# Nanobody variants against a bacterial CSD domain-containing protein

Target, a bacterial CSD domain-containing protein: MNQGTIKRIFRDKGFGFIAADDGREVFFHRSELIGVEMEALSEGDSLTFEVIKGQKGPQAAKIKKT

Starting nanobody, numbered sequentially along the chain: QVQLQESGGGLVQAGGSLRLSCAASGRTSSIYTMGWFRQAPGKEREFVAAIDLSGGSTKYVDSVKGRFTISRDNSKNTVYLEMNSLKPEDTAVYYCGAATVHPGDPDDPDFYLYWGQGTQVTVSS

The predicted pose of the binder on its target:
């Protein structure tokens, strides 16, 4: 289980980037959010997530706000 | 943590050529795509060209097709923009950007997390 904070969020486009605690910058799409809407998220919010290998590179999955 | 440094800009006459370089340092293994954008005074930053660092796929804005070539040297973590048949309309500050995913739209600057400081290209008539 990975942890990080939202680095950038583009709510109208449905994606953003997480600054993971391990130093990676991980892409996320709103379709992977669990229990929270994009509109309730802000830069600096803390998340837990898994990292999966997508066609576009590493992506966050099973994303929960902490 | 990725740093980008552009170089190779300058003053050139219309019809001339320049080669821009963008050297990446830091966590360069996290970079999947690099691109060039440009901004003329009083205008918004516009897409010029992008290259996928793994497969080498390229994309260009229509106004530069056939004149500009983007290429890479992965051993130096460097991307180049070969600019030929330059026009006064190409005058701008050229910025290098790096994305940590393969963007669905490599011409969308929102996918690029890291940016260089820019290098000036001036094309005189």
């Amino acid at each position: 289980m990975n942890q990080g904070t939202i680095k950038r969020i583009f709510r109208d486009k449905g994606f953003g980037f997480i600054a993971a605690d391990d130093g990676r910058e991980v892409f996320f799409h709103r379709s992977e959010l669990i229990g929270v809407e994009m509109e309730a998220l802000s830069e600096g919010d803390s998340l837990t997530f898994e990292v999966i290998k997508g066609q576009k590179g590493p992506q966050a999955a099973k994303i929960k706000k902490t | 943590q990725v740093q980008l440094q552009e170089s190779g800009g300058g003053l050139v006459q219309a019809g001339g050529s320049l080669r821009l370089s963008c050297a990446a340092s830091g966590r360069t293994s996290s970079i999947y795509t690099m691109g060039w954008f440009r901004q003329a005074p009083g205008k918004e930053r516009e897409f010029v060209a992008a290259i996928d660092l793994s497969g080498g796929s390229t994309k260009y804005v229509d106004s530069v097709k056939g004149r500009f070539t983007i290429s890479r040297d992965n051993s130096k973590n460097t991307v180049y923009l070969e600019m030929n048949s330059l026009k006064p309309e190409d005058t701008a500050v050229y910025y290098c950007g790096a994305a940590t995913v393969h963007p669905g739209d490599p011409d969308d600057p929102d996918f690029y997390l890291y940016w260089g400081q820019g290098t000036q290209v001036t094309v005189s008539s």

All structures and changes in binding described here are computed predictions, not measurements.

## The CDR3 loop

The first variant combines D to G at position 110 with F to R at position 111, both in CDR3. The starting design, which serves as the reference, cannot be placed reliably on the target, so neither original residue has known contacts. With these edits, the predicted affinity falls. The variant's placement is also uncertain, leaving no structural explanation.

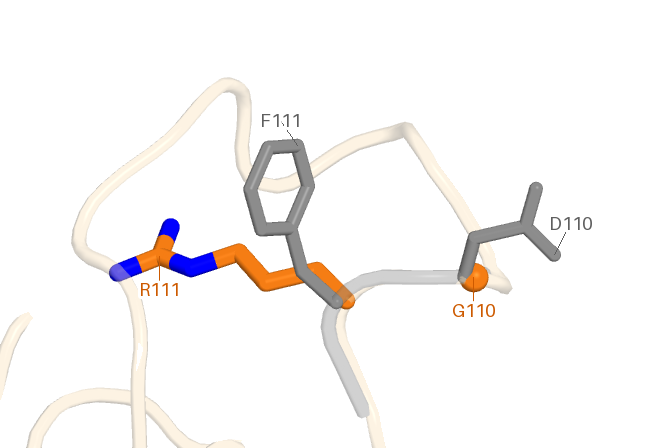
D to G at 110 and F to R at 111, with the old binder laid onto the new pose and no target residue near enough to draw; close-ups show old side chains in gray, new ones in orange and target residues in blue. Throughout, dashed lines are the polar contacts of just the one model drawn; some don't hold up in repeat predictions, and the text doesn't count them.

The next variant pairs D to M at position 110 with Y to R at position 114, whose contacts are likewise unknown. The pair weakens predicted binding. No dependable pose emerges, and the two effects cannot be separated.

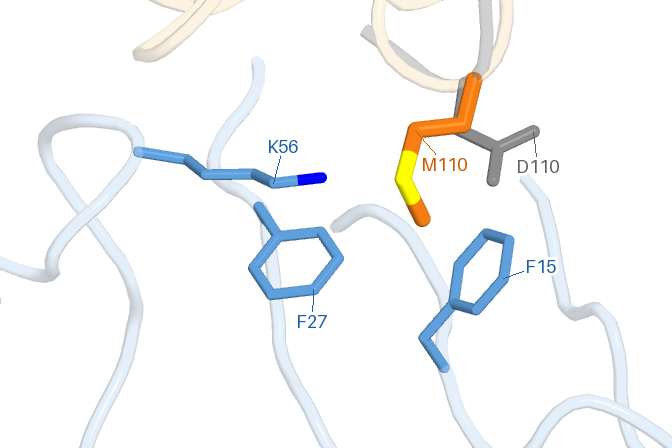
D to M at 110 near target F15, F27 and K56, with the old binder laid onto the new pose.

L to F at position 113 replaces an aliphatic side chain, also without assigned contacts, with an aromatic ring. For this variant, predicted binding deteriorates. Its pose remains unresolved and offers no reason.

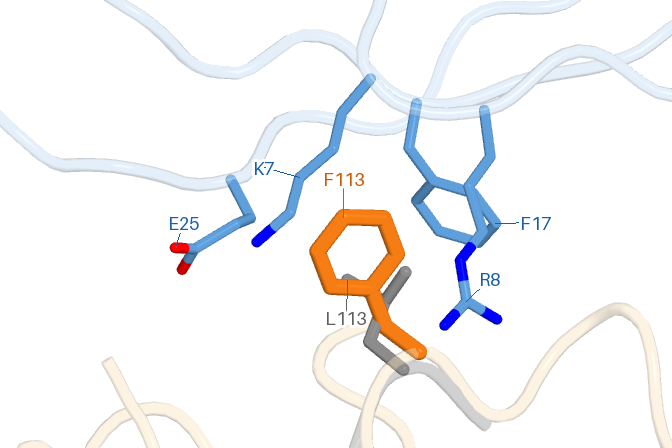
L to F at 113, with target K7, R8, F17 and E25.

V to I at position 101 adds one carbon to another CDR3 residue with no established partner. Predicted affinity is greatly increased relative to the reference. The complex now has a well-defined pose, with binder I101 resting against target F27. The longer hydrophobic side chain plausibly fits this ring better and helps seat the loop. This variant becomes the reference.

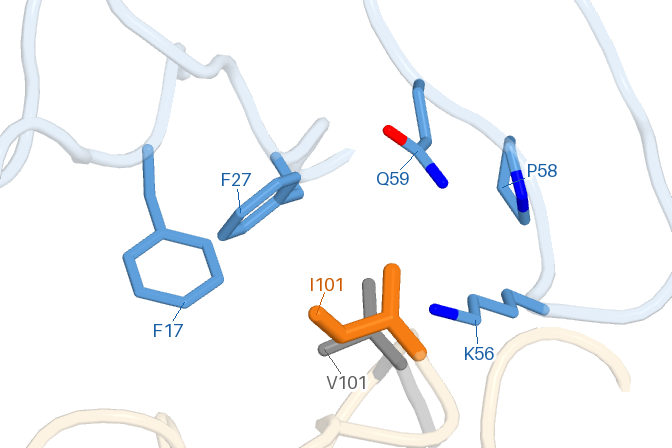
V to I at 101, with target F17, F27, K56, P58 and Q59.

## CDR1 and CDR3 at the target's loop and aromatic surface

Y to F at position 32 removes the hydroxyl from a CDR1 residue that lies against target K56, G57 and P58. The binder is expected to bind about as tightly. F32 keeps the same contacts, suggesting that the ring matters more than the hydroxyl. The reference retains Y32.

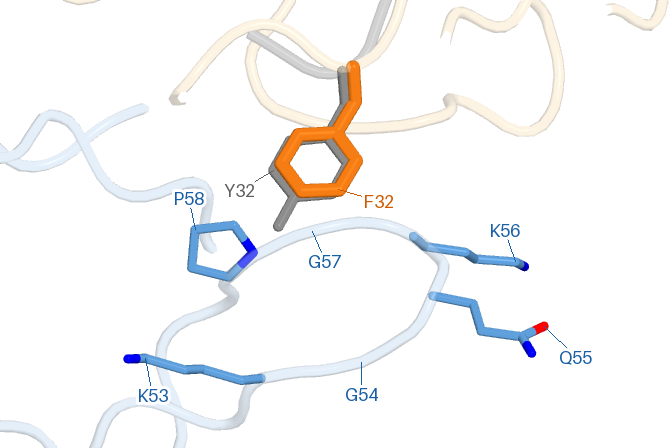
Y to F at 32, with target K53 through P58.

F to D at position 111 puts a carboxylate in place of a ring that contacts target F15 and F27. The predicted association is strongly disfavored relative to the reference. The binder no longer has a reliable placement, probably because a small, charged side chain is costly to bury against aromatic rings.

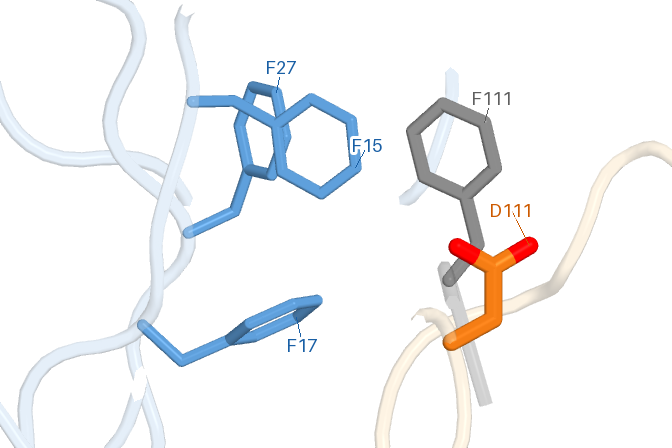
F to D at 111, with target F15, F17 and F27.

Y to A at position 32 reduces the side chain covering target K56, G57 and P58 to a methyl group. With this edit, the predicted affinity falls. A32 makes no persistent contact with the target and is presumably too short to reach it.

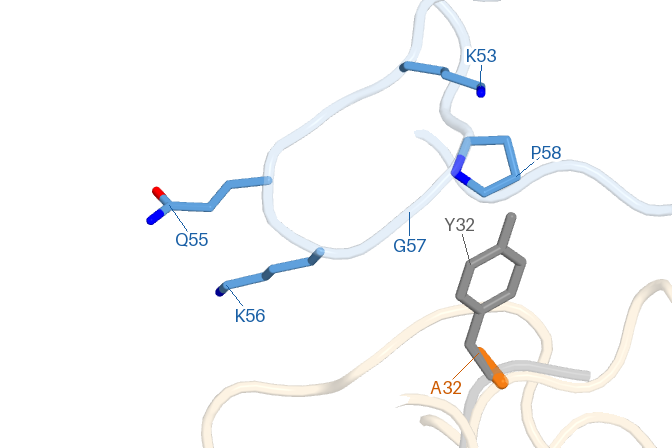
Y to A at 32, with target K53 and Q55 through P58.

Y to S at position 32 substitutes a small polar residue for the same ring. This edit weakens predicted binding. S32 has no lasting target contact, and a hydrogen bond to the backbone of target G23 shifts from binder R27 to binder Q1. As with alanine, loss of the ring's broad surface is the likely cause.

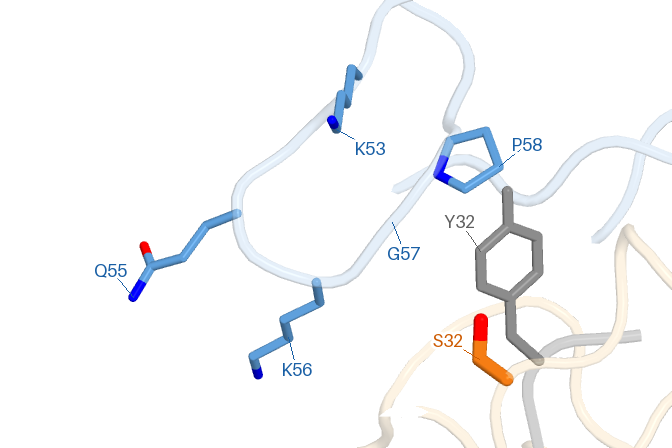
Y to S at 32, with target K53 and Q55 through P58.

Y to D at position 32 is combined with D to E at position 108. In the reference, Y32 meets target K56 to P58, and D108 forms a salt bridge with target K13. For this variant, predicted binding deteriorates sharply, and the pose becomes uncertain. Removing the ring probably contributes, but lengthening the acid at 108 may also matter.

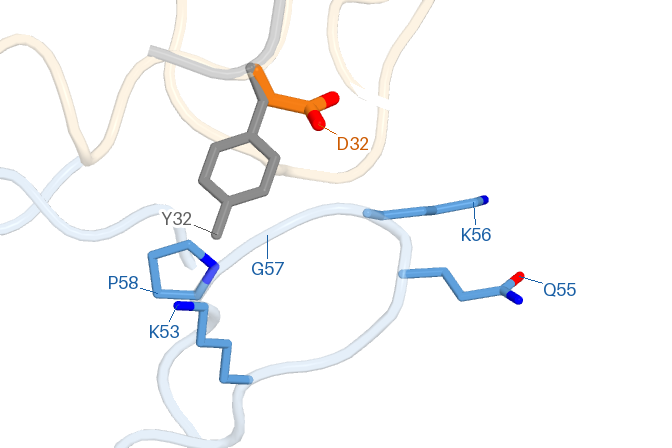
Y to D at 32, with target K53 and Q55 through P58, the variant laid onto the reference pose.

Y to R at position 32 accompanies Y to I at position 112. Binder Y32 covers target K56 to P58, whereas Y112 only grazes target R8. Predicted affinity is decreased relative to the reference. R32 makes only marginal contact with the segment the ring covered, and I112 remains at the fringe of R8. Poorer packing at 32 would fit the earlier variants, although the edits are not tested separately. The reference still differs from the start only by I101.

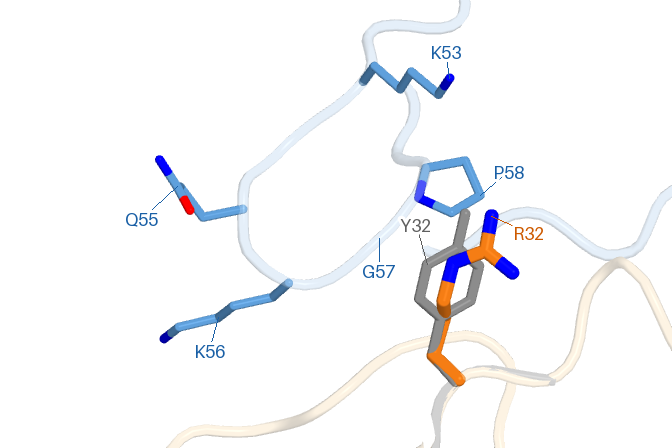
Y to R at 32, with target K53 and Q55 through P58.

## CDR3 along the target's strands and adjoining residues

H to S at position 102 shrinks a residue that lies against target K56 and shares a backbone-to-backbone hydrogen bond with it. With this edit, the binder is expected to bind more tightly. S102 preserves both interactions, and binder T100 gains a hydrogen bond to the backbone of target E25. The smaller side chain may let the loop settle more favorably. This variant becomes the reference.

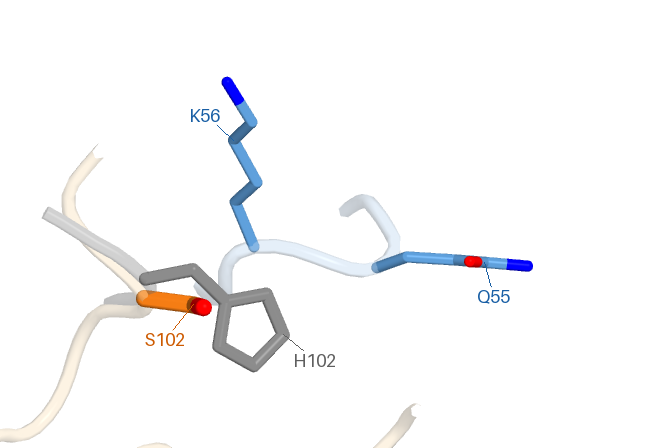
H to S at 102, with target Q55 and K56.

F to M at position 111 is paired with Y to H at position 114. Binder F111 contacts target F15 and F27, and Y114 hydrogen-bonds to target E25. The predicted association is favored over the reference. M111 touches the same rings and H114 keeps the bond to E25, so the contacts do not explain the gain. Flexible methionine may adapt well to the aromatic surface, but neither edit can be credited alone. Both are carried into the new reference.

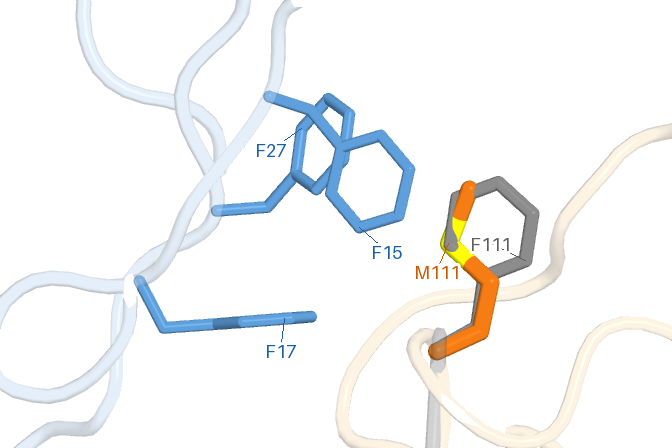
F to M at 111, with target F15, F17 and F27.

L to I at position 113 moves the branch point of a side chain nestled against target R8, F17 and E25. With this edit, the predicted affinity falls. I113 keeps these neighbors and also reaches target K7, but binder H114 loses its hydrogen bond to E25. Since phenylalanine also fared worse in the starting design, the site may favor leucine's particular shape.

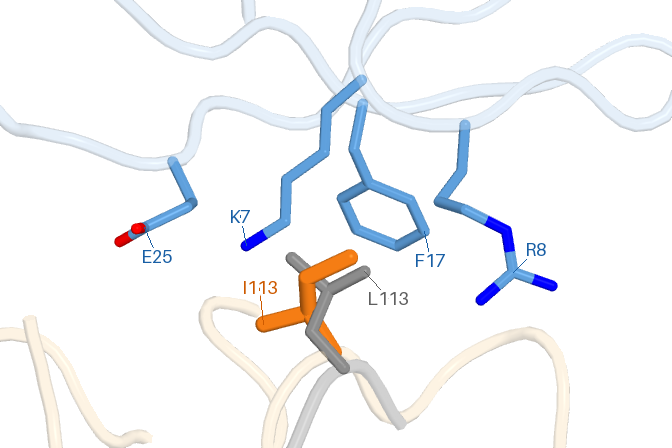
L to I at 113, with target K7, R8, F17 and E25.

S to D at position 54, in CDR2, is combined with D to L at position 110. Binder S54 only brushes target Q55, while D110 rests on target F10 and F15 and forms a salt bridge with K13. The pair greatly weakens predicted binding. No trustworthy pose remains; loss of the salt bridge is a candidate cause, though this variant cannot isolate it.

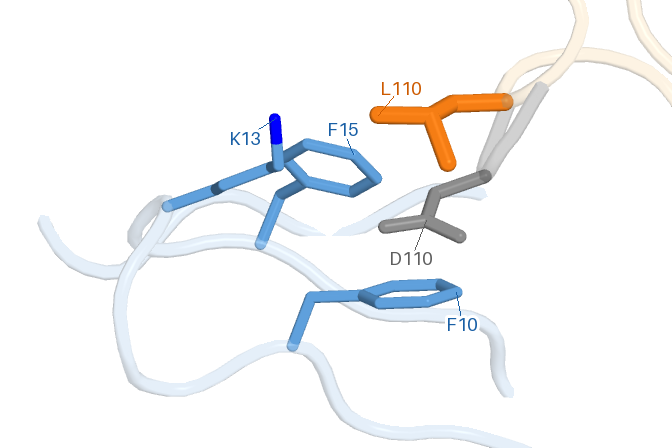
D to L at 110, with target F10, K13 and F15.

D to L at position 110 is then made alone, replacing the acid that contacts target F10, K13 and F15. Predicted binding deteriorates severely, and the pose is again unresolved. This edit therefore suffices for a large loss without the change at 54. Leucine might suit the neighboring rings, but it cannot pair with K13, which suggests that the charge is essential. The early variants with G or M here, though confounded by other edits, are consistent with this.

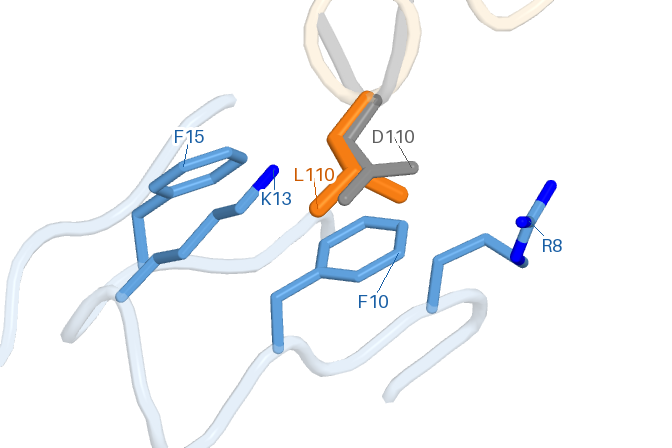
D to L at 110, with target R8, F10, K13 and F15, the variant laid onto the reference pose.

T to K at position 100 replaces a residue that hydrogen-bonds to the backbone of target E25. Predicted affinity is greatly decreased relative to the reference. K100 lies against E25 and forms a salt bridge with it, but the backbone bond is gone. The new ion pair apparently cannot make up for losing that bond and accommodating a much longer side chain.

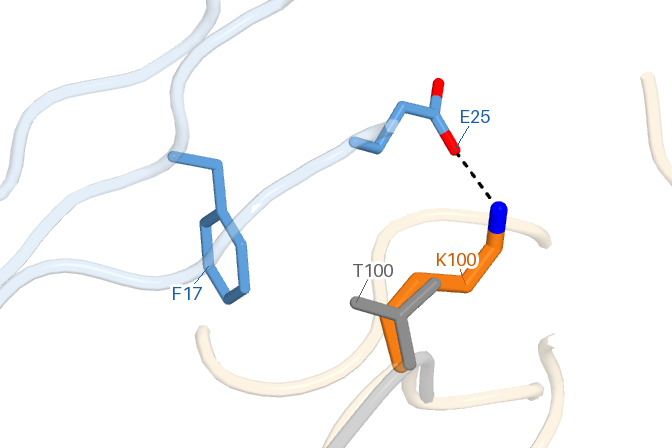
T to K at 100, with target F17 and E25.

S to H at position 102 restores the original residue where serine touches target K56 and bonds to its backbone. The binder is expected to bind far less tightly. H102 retains both interactions, but binder Y32 loses contact with K56, and binder T100 loses its bond to the E25 backbone. That bond thus follows serine in both directions, supporting an indirect effect of position 102 on how the loop sits.

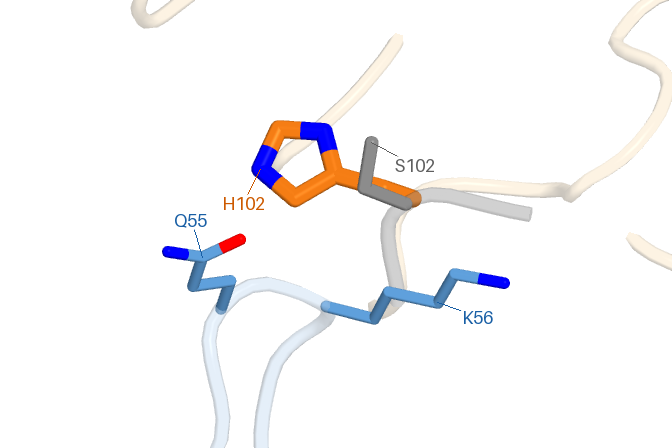
S to H at 102, with target Q55 and K56.

## The interface as a whole

The best design carries V to I at position 101, H to S at 102, F to M at 111 and Y to H at 114. It has a confidently modelled interface and is predicted to bind far better than the start.

Final sequence: QVQLQESGGGLVQAGGSLRLSCAASGRTSSIYTMGWFRQAPGKEREFVAAIDLSGGSTKYVDSVKGRFTISRDNSKNTVYLEMNSLKPEDTAVYYCGAATISPGDPDDPDMYLHWGQGTQVTVSS

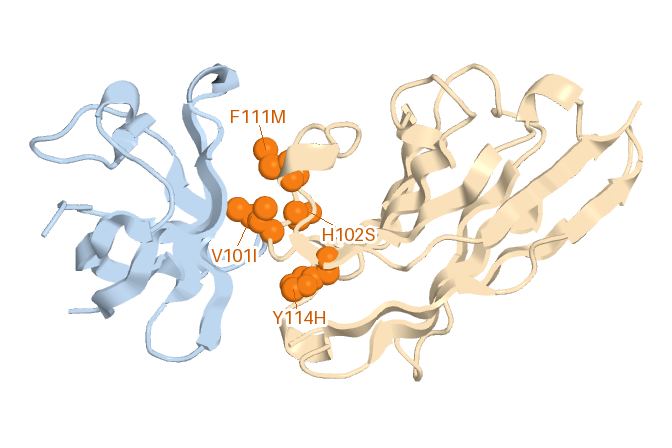
The final complex, with the target in pale blue, the binder in pale orange and side chains that differ from the start as orange spheres.

The predictions favor a CDR3 that covers the target's aromatic surface with well-fitted hydrophobic side chains: binder I101 against target F27, K56 and Q59, M111 against F15 and F27, and L113 against R8, F17 and E25.

Polar contacts surround this core. Target K13 pairs with binder D110 and D108, with direct evidence of importance only for D110. Target E25 bonds to binder T100 through its backbone and also to binder H114. At the target's K56 to P58 segment, the predictions favor a small serine at binder position 102 and an aromatic ring, Y or F, at 32. Binder R27 adds a bond to the backbone of target G23.

The predictions argue against an acid at binder position 111, removal of the acid at 110, loss of the ring at 32, lysine at 100, histidine at 102, and isoleucine or phenylalanine at 113. An added contact, even a salt bridge, is not expected to help reliably when it displaces an existing hydrogen bond.